Designing a minibinder against barley protochlorophyllide reductase A

The target is chloroplastic protochlorophyllide reductase A from Hordeum vulgare.

Target sequence: GVVVITGASSGLGLAAAKALAETGKWHVVMACRDFLKASKAAKAAGMADGSYTVMHLDLASLDSVRQFVDAFRRAEMPLDVLVCNAAIYRPTARTPTFTADGHEMSVGVNHLGHFLLARLLMEDLQKSDYPSRRMVIVGSITGNSNTLAGNVPPKASLGDLRGLAGGLSGASGSAMIDGDESFDGAKAYKDSKVCNMLTMQEFHRRYHEETGITFSSLYPGCIATTGLFREHIPLFRTLFPPFQKFVTKGFVSEAESGKRLAQVVAEPVLTKSGVYWSWNKDSASFENQLSQEASDPEKARKVWELSEKLVGLA

Starting minibinder: MTEQERQEIFEAAFELARRYEERYPDVSKSYSNSVAAFLVQAGIEAGKSHEEIVDGLDELADELAR

Here is the predicted structure of the unmutated complex.
Amino acid sequence: GVVVITGASSGLGLAAAKALAETGKWHVVMACRDFLKASKAAKAAGMADGSYTVMHLDLASLDSVRQFVDAFRRAEMPLDVLVCNAAIYRPTARTPTFTADGHEMSVGVNHLGHFLLARLLMEDLQKSDYPSRRMVIVGSITGNSNTLAGNVPPKASLGDLRGLAGGLSGASGSAMIDGDESFDGAKAYKDSKVCNMLTMQEFHRRYHEETGITFSSLYPGCIATTGLFREHIPLFRTLFPPFQKFVTKGFVSEAESGKRLAQVVAEPVLTKSGVYWSWNKDSASFENQLSQEASDPEKARKVWELSEKLVGLA
Amino acid sequence: MTEQERQEIFEAAFELARRYEERYPDVSKSYSNSVAAFLVQAGIEAGKSHEEIVDGLDELADELAR
Repeated sequence: GVVVITGASSGLGLAAAKALAETGKWHVVMACRDFLKASKAAKAAGMADGSYTVMHLDLASLDSVRQFVDAFRRAEMPLDVLVCNAAIYRPTARTPTFTADGHEMSVGVNHLGHFLLARLLMEDLQKSDYPSRRMVIVGSITGNSNTLAGNVPPKASLGDLRGLAGGLSGASGSAMIDGDESFDGAKAYKDSKVCNMLTMQEFHRRYHEETGITFSSLYPGCIATTGLFREHIPLFRTLFPPFQKFVTKGFVSEAESGKRLAQVVAEPVLTKSGVYWSWNKDSASFENQLSQEASDPEKARKVWELSEKLVGLA
Repeated sequence: MTEQERQEIFEAAFELARRYEERYPDVSKSYSNSVAAFLVQAGIEAGKSHEEIVDGLDELADELAR
């Protein structure tokens, strides 16, 4: 099969790319912003030269998304599985930054860029004759207010979506989805991951019965999210060493997290659509519960429609 | 897990976040809380009891005070 993985040059994405390539059953398209970094990472991970292709994708640019789709189609490969994995996490940011399209960076990359990519590539997924076609959108436990972690403030909250409707701009509106005039980088991330869950479920409602394509998400464990925290070096240096001592038996290695994502891509038992997978302490998969907001079908429809306008599909 | 046990975990998490803010005052409160939330979740996924989670958070808070 052929799988496209965004953010495959490091962390969870690279570990999943490696795990899938090693089966000999998958050609992995590594959709990454930095071509050279991705090529070096694949070689360093020991991926066979014929098992992957690196293609440029900058989710902070909707034009780059469209160019990626055009380039992918010109390569004349089928699309059997799409993995929306890339994410940015800038929780220390006190003021917003904006994508090439003028959208707040966290929501712009994590949600809007992926939304356009997924919407355009639905055509390619539908054309595939692969028996088990899938779209996988990587989730986050911190956006799930059913959990203790998701309940530590700030909580994700999309409100009435007036900031999203206004274009996530600081100049004449709000850079926060809910319209809050104060920017909060940690909340922006959590809100973007709620959008990921809502769009996964909206894809499921709109396409699963008609096409047979499976739409799912997952939380692969704490190690995958630890990679995002490493961008703030003083925090990582101060807390991570004693933290490892505290939870050494509970860590999910990057390799294990990659195998979990690879399971959602390839394993027959993980084909139920519209679900959010997690793993218990024994590494057994289960259907996790989403918060009421993350599972709200009316909110999902509104986010979908507003996102269509923002990315030029409506 | 009982509501009392959840409250004890939140109190330990907020104290850790407060100590982190004192140590790194340029970091937002939201980020400090996010660090504490991550540590709570990792403890839960490691199968730690509520007492072990609270004790671990308290130990980390003490490390920040050194």

All structures and outcomes described here are predictions from a structural model, and none has been verified by experiment.

The first trial made Y31F+F38H, and predicted affinity fell. In the binder's second helix, Y31 had rested against target residues P91, T92, H232 and L235, and F38 against C222, T225, T226 and F229. The edits removed a hydroxyl from one ring and made the other more polar. The variant could not be placed reliably on the target, and the starting sequence remained the working design.

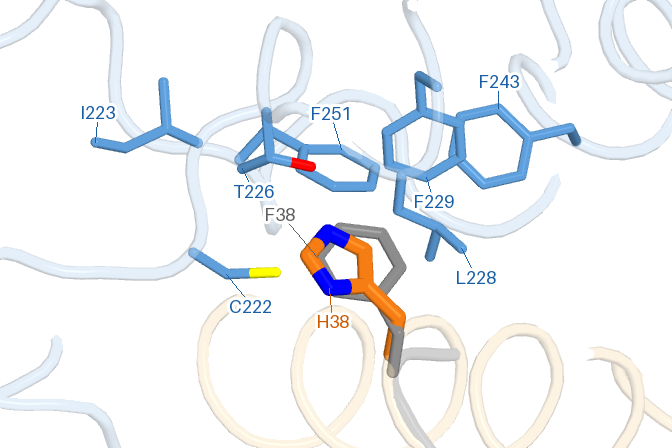
Close-up of F38H near target C222, T226 and F229, with the old side chain in gray, the new one in orange and target residues in blue. In every panel, a dashed line is a polar contact in that particular model; the text follows the consensus of the predictions, so the two can differ.

Y31D+F38L changed the same pair. The modelled interaction got weaker, and the edits were dropped. Again the binding geometry was uncertain, though losing both aromatic rings, one to a short charged side chain, plausibly left these target surfaces poorly covered.

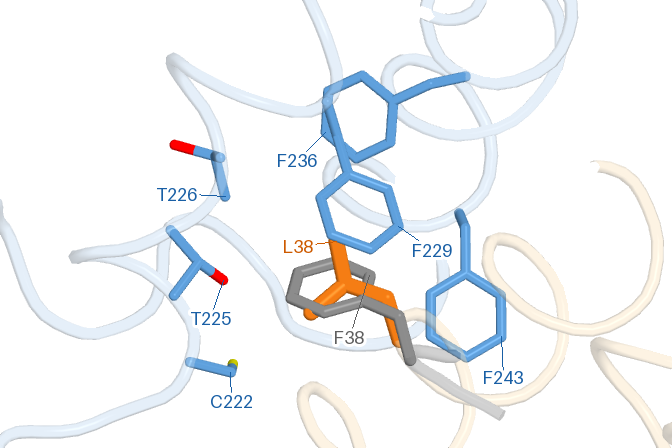
F38L beside target C222, T225, T226 and F229.

With F10L+S34V+E45K, predicted affinity fell sharply, so none was kept. Binder F10, in the first helix, had lain against target L148, N151 and V152, while S34 in the second hardly reached the target. Binder E45 had hydrogen bonded to target Y219 and the backbone of C222. Lysine cannot accept such bonds, a possible cause, but no dependable complex emerged to check.

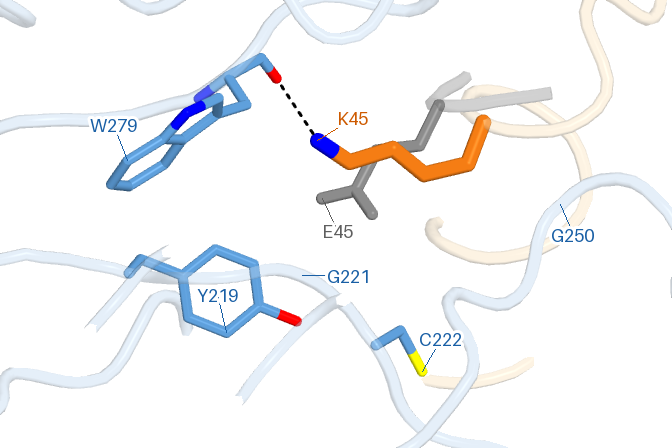
E45K near target Y219, G221 and C222.

Next came Y20F+S34Q+F38H. Predicted affinity rose, and this became the working design. Binder Q34 spanned a gap that serine had left, hydrogen bonding to target K190 and the backbone of P153 and touching A186. Binder F20, in the first helix, kept tyrosine's contacts with target L235 and L239, while H38 retained target C222 and F229 and exchanged T225 and T226 for L228 and F251. The glutamine's bonds are an appealing explanation, although no edit was isolated. Since F38H also appeared in the first trial, its companions evidently mattered.

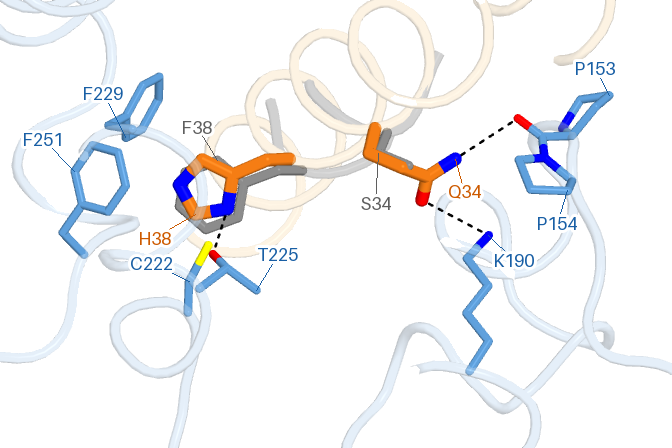
F38H and S34Q among target P153, K190, C222, F229 and F251.

F10Y+E45I+L60M made the modelled interaction much weaker and was discarded. Isoleucine could not reproduce binder E45's hydrogen bonds. The other edits added a hydroxyl at position 10 and put a more flexible chain in the third helix, where L60 had met target P242 and F243. With no reliable placement of the binder, the cause stayed open.

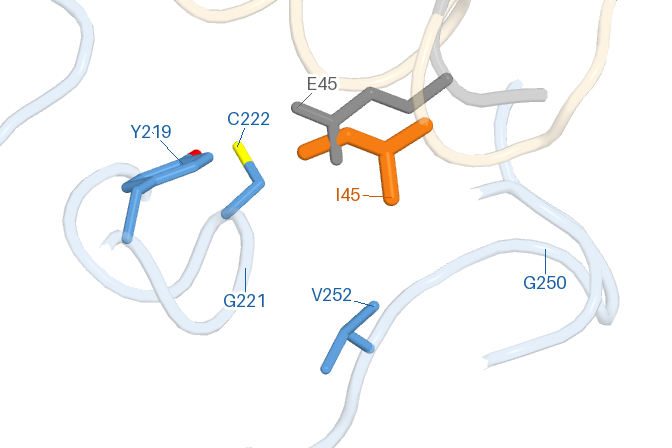
E45I near target Y219, C222 and G250.

F14L+L64A gave higher predicted affinity, and both edits were carried forward. Binder F14, in the first helix, had leaned on target P153, and L64, in the third, on target L239. Their smaller replacements only grazed the target. The contacts do not explain the gain, but they suggest that bulk was dispensable at these positions.

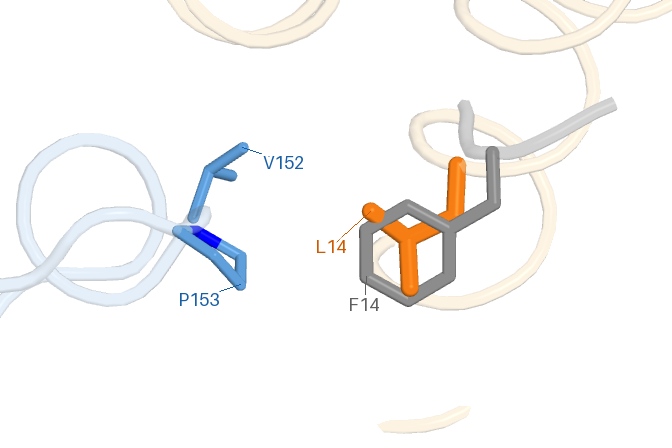
F14L beside target V152 and P153.

After E45S+A46D, at the end of the second helix, predicted affinity was lower, and the working design stood. Binder D46 went beyond alanine's contact with target K249, reaching V247 and hydrogen bonding to the backbones of K249 and G250. Binder S45, however, touched only target G250 and lost the bonds to Y219 and C222. The new bonds may have been worth less than the old ones.

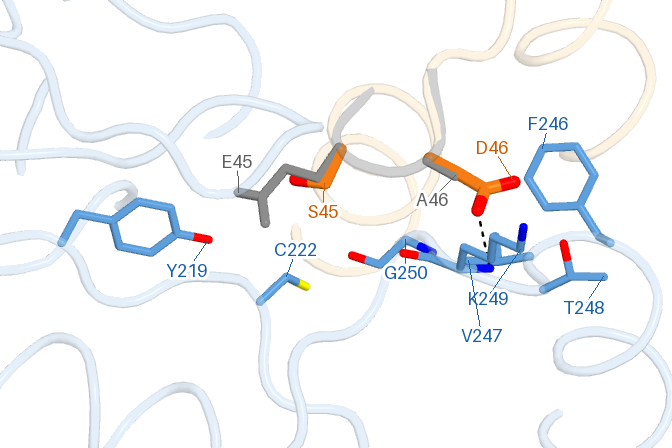
E45S and A46D with target Y219, C222, V247, K249 and G250.

The same positions then received E45D+A46G. The modelled interaction got stronger, and the pair joined the working design. Binder D45 kept both hydrogen bonds, to target Y219 and the C222 backbone, despite its shorter reach, while G46 largely gave up the contact with target K249. Elsewhere, binder A42 met target G250 and binder E59 formed a salt bridge with target K245, though binder H38 and Q41 lost some packing. Set beside lysine, isoleucine and serine, aspartate suggested that position 45 favors a carboxylate, although each came with other edits.

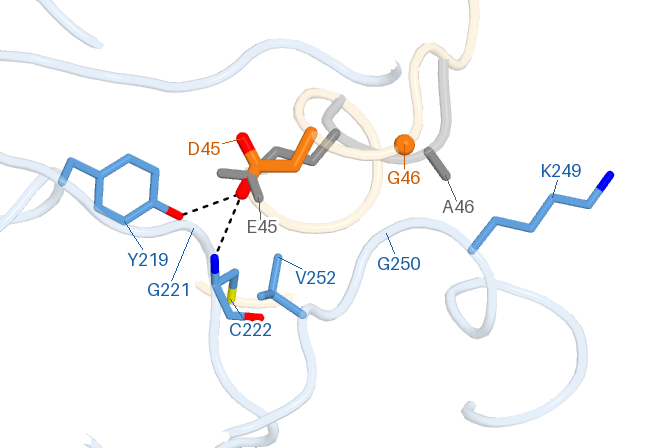
E45D and A46G with target Y219, C222, K249 and G250.

Predicted affinity rose with F10H+K48L, which was also kept. Binder F10 had by then been touching target N151, V152 and P153, whereas H10 touched only N151. In the loop after the second helix, L48 made less contact with target F246 than lysine had. Meanwhile binder H38 regained target F229, and binder Q41 settled against target A149 and C222. The benefit may therefore have come indirectly, from better seating of the second helix.

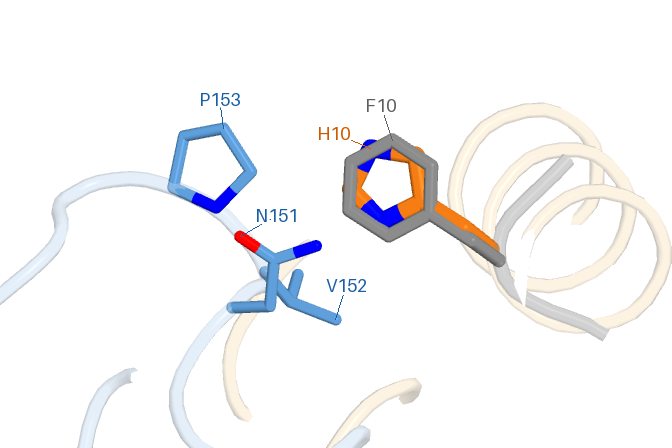
F10H beside target N151, V152 and P153.

L14Y+F20W enlarged two side chains in the first helix. Predicted affinity fell steeply, and both were set aside. Binder Y14 found no lasting contact, and W20 reached only target L235 and L239, as phenylalanine had. Binder Y31, H38 and A42 lost their contacts with target E231, F229 and C222, respectively, so the added bulk may have shifted the second helix.

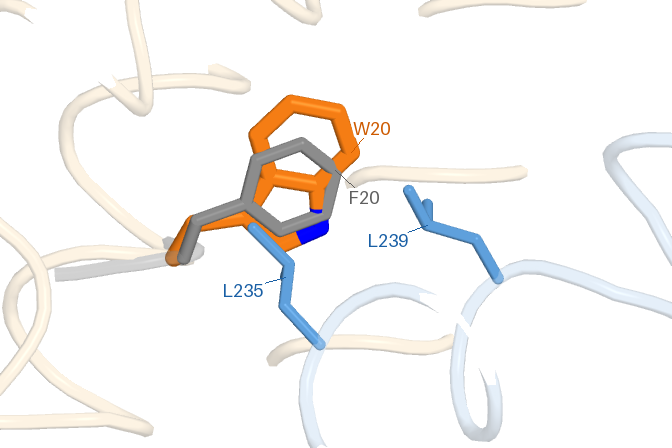
F20W against target L235 and L239.

R23H+Y31R left the modelled interaction far weaker and was not adopted. Binder R31 gained a salt bridge with target E231, but lost tyrosine's packing on P91 and H232 and its hydrogen bond to the L228 backbone. Binder H23, at the end of the first helix, lost arginine's faint contact with target T238, and neighboring Y24 let go of target H232 and P234. A salt bridge seemed a poor substitute for a ring that both packs and hydrogen bonds. This fits the earlier losses with phenylalanine and aspartate, though position 31 was never changed alone.

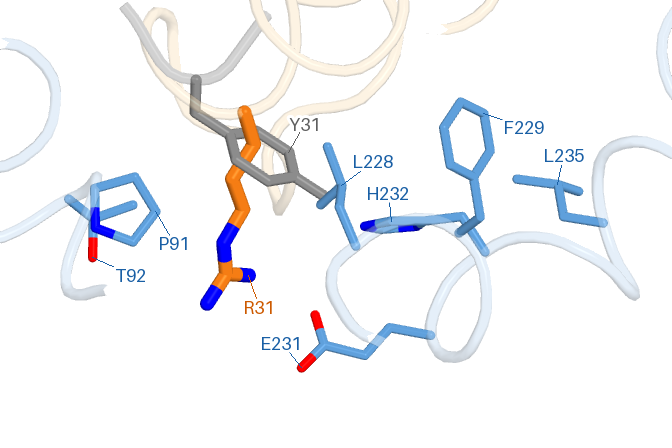
Y31R among target P91, T92, L228, E231 and H232.

For R6Q+A13L, both in the first helix, predicted affinity was lower, and neither edit was retained. Binder Q6 still lay against target L148, and L13 reached target V152 more fully than alanine had. Binder D45 recovered a bond to the target's C222 backbone, while binder H10 lost target N151. These mixed changes offer no clear explanation.

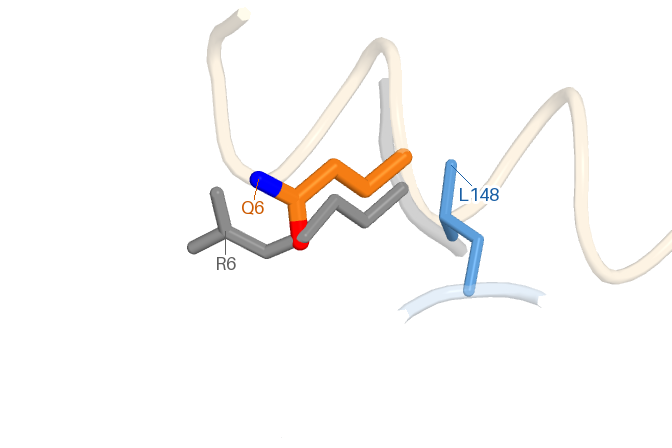
R6Q beside target L148.

S30H+H38L weakened the modelled interaction, leaving the working design unchanged. At the start of the second helix, binder H30 kept serine's hydrogen bond to target D184 but lost P154. Binder L38 kept most of histidine's contacts but not target T226. Binder Y24 also lost its bond to the target's P234 backbone, and binder Y31 left target P91. Both trials with leucine at 38 fared worse, which hints at a preference for a flat ring there.

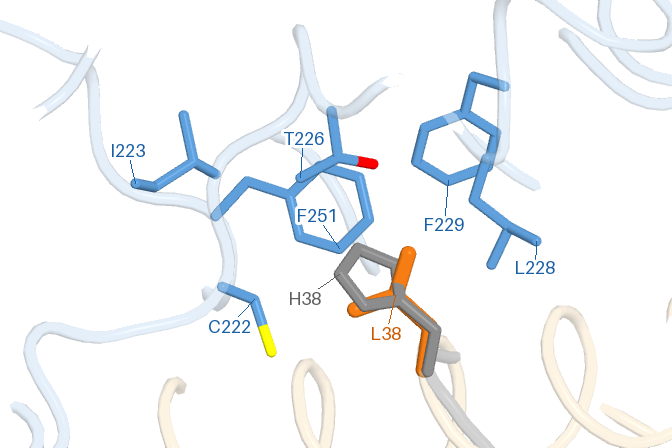
H38L among target C222, T226, L228, F229 and F251.

With S28E+L60I, predicted affinity fell, and the pair was dropped. In the loop before the second helix, binder E28 reached target T92 and formed a salt bridge with R94, which serine had only brushed. Binder I60 met target P242 and F243 as leucine had. Yet binder Y31 lost target P91 and binder A42 lost target C222, so the new charge pair may not have made up for poorer packing.

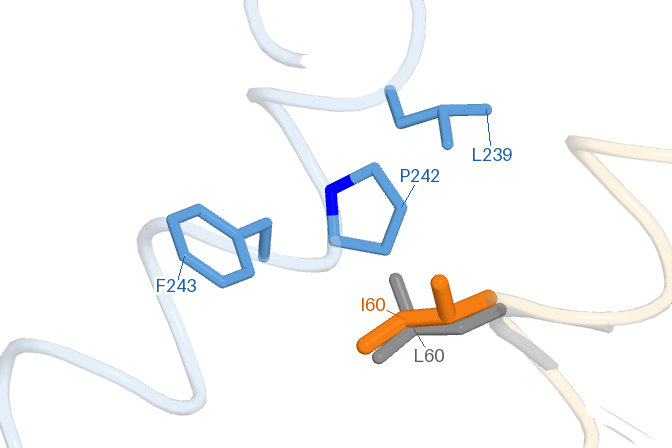
L60I near target L239, P242 and F243.

R6W+G47D lowered predicted affinity and was not carried forward. Binder W6 added target T147 and N151 to arginine's contact with L148, and D47, in the loop after the second helix, lay against target K281, which glycine had hardly reached. Far from both edits, binder Y24 lost its hold on target H232 and P234. The local gains possibly came with a tilt of the binder that loosened this loop.

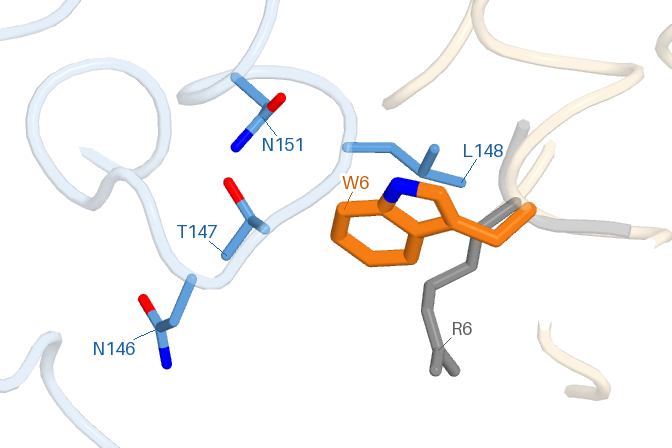
R6W beside target T147, L148 and N151.

The best design overall was the working design reached with F10H+K48L. It carried F10H+F14L+Y20F+S34Q+F38H+E45D+A46G+K48L+L64A, had a confidently modelled interface, and showed far higher predicted affinity than the start.

Final minibinder: MTEQERQEIHEAALELARRFEERYPDVSKSYSNQVAAHLVQAGIDGGLSHEEIVDGLDELADEAAR

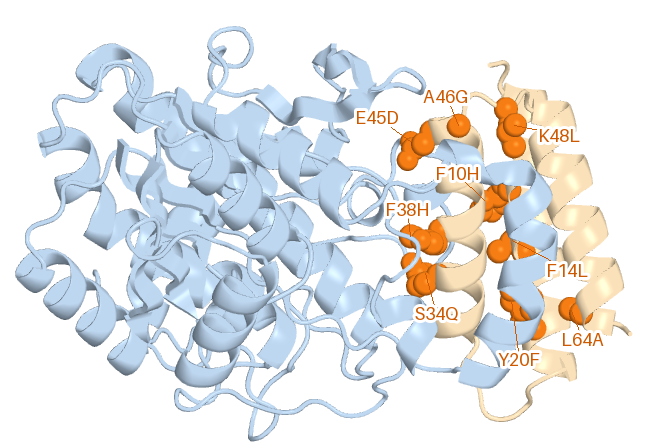
The final complex, with the target in pale blue, the binder in pale orange and side chains that differ from the start as orange spheres.

Against this target, the predictions favor an interface carried by the binder's second helix, although every trial combined edits and the preferences at single positions are inferences. They favor tyrosine at 31 against target P91, T92, L228 and H232, and glutamine at 34 to bond with target K190 and the P153 backbone. Position 38 suits a ring such as histidine among target C222, L228, F229 and F251, and position 45 a carboxylate facing target Y219, with aspartate followed by glycine faring best.

Around that helix, the favored design has binder Y24 bonding to target P234 and T238, binder S30 bonding to target D184, and binder R6 resting on target L148. Nonpolar binder residues F20, L39 and L60 cover the target's hydrophobic stretch of L235, L239, P242 and F243. The predictions argue against replacing Y31, removing the acid at 45, or enlarging 14 and 20 together. They also disfavor adding salt bridges or bulky side chains when the price is the existing contacts of binder Y24, Y31 or H38.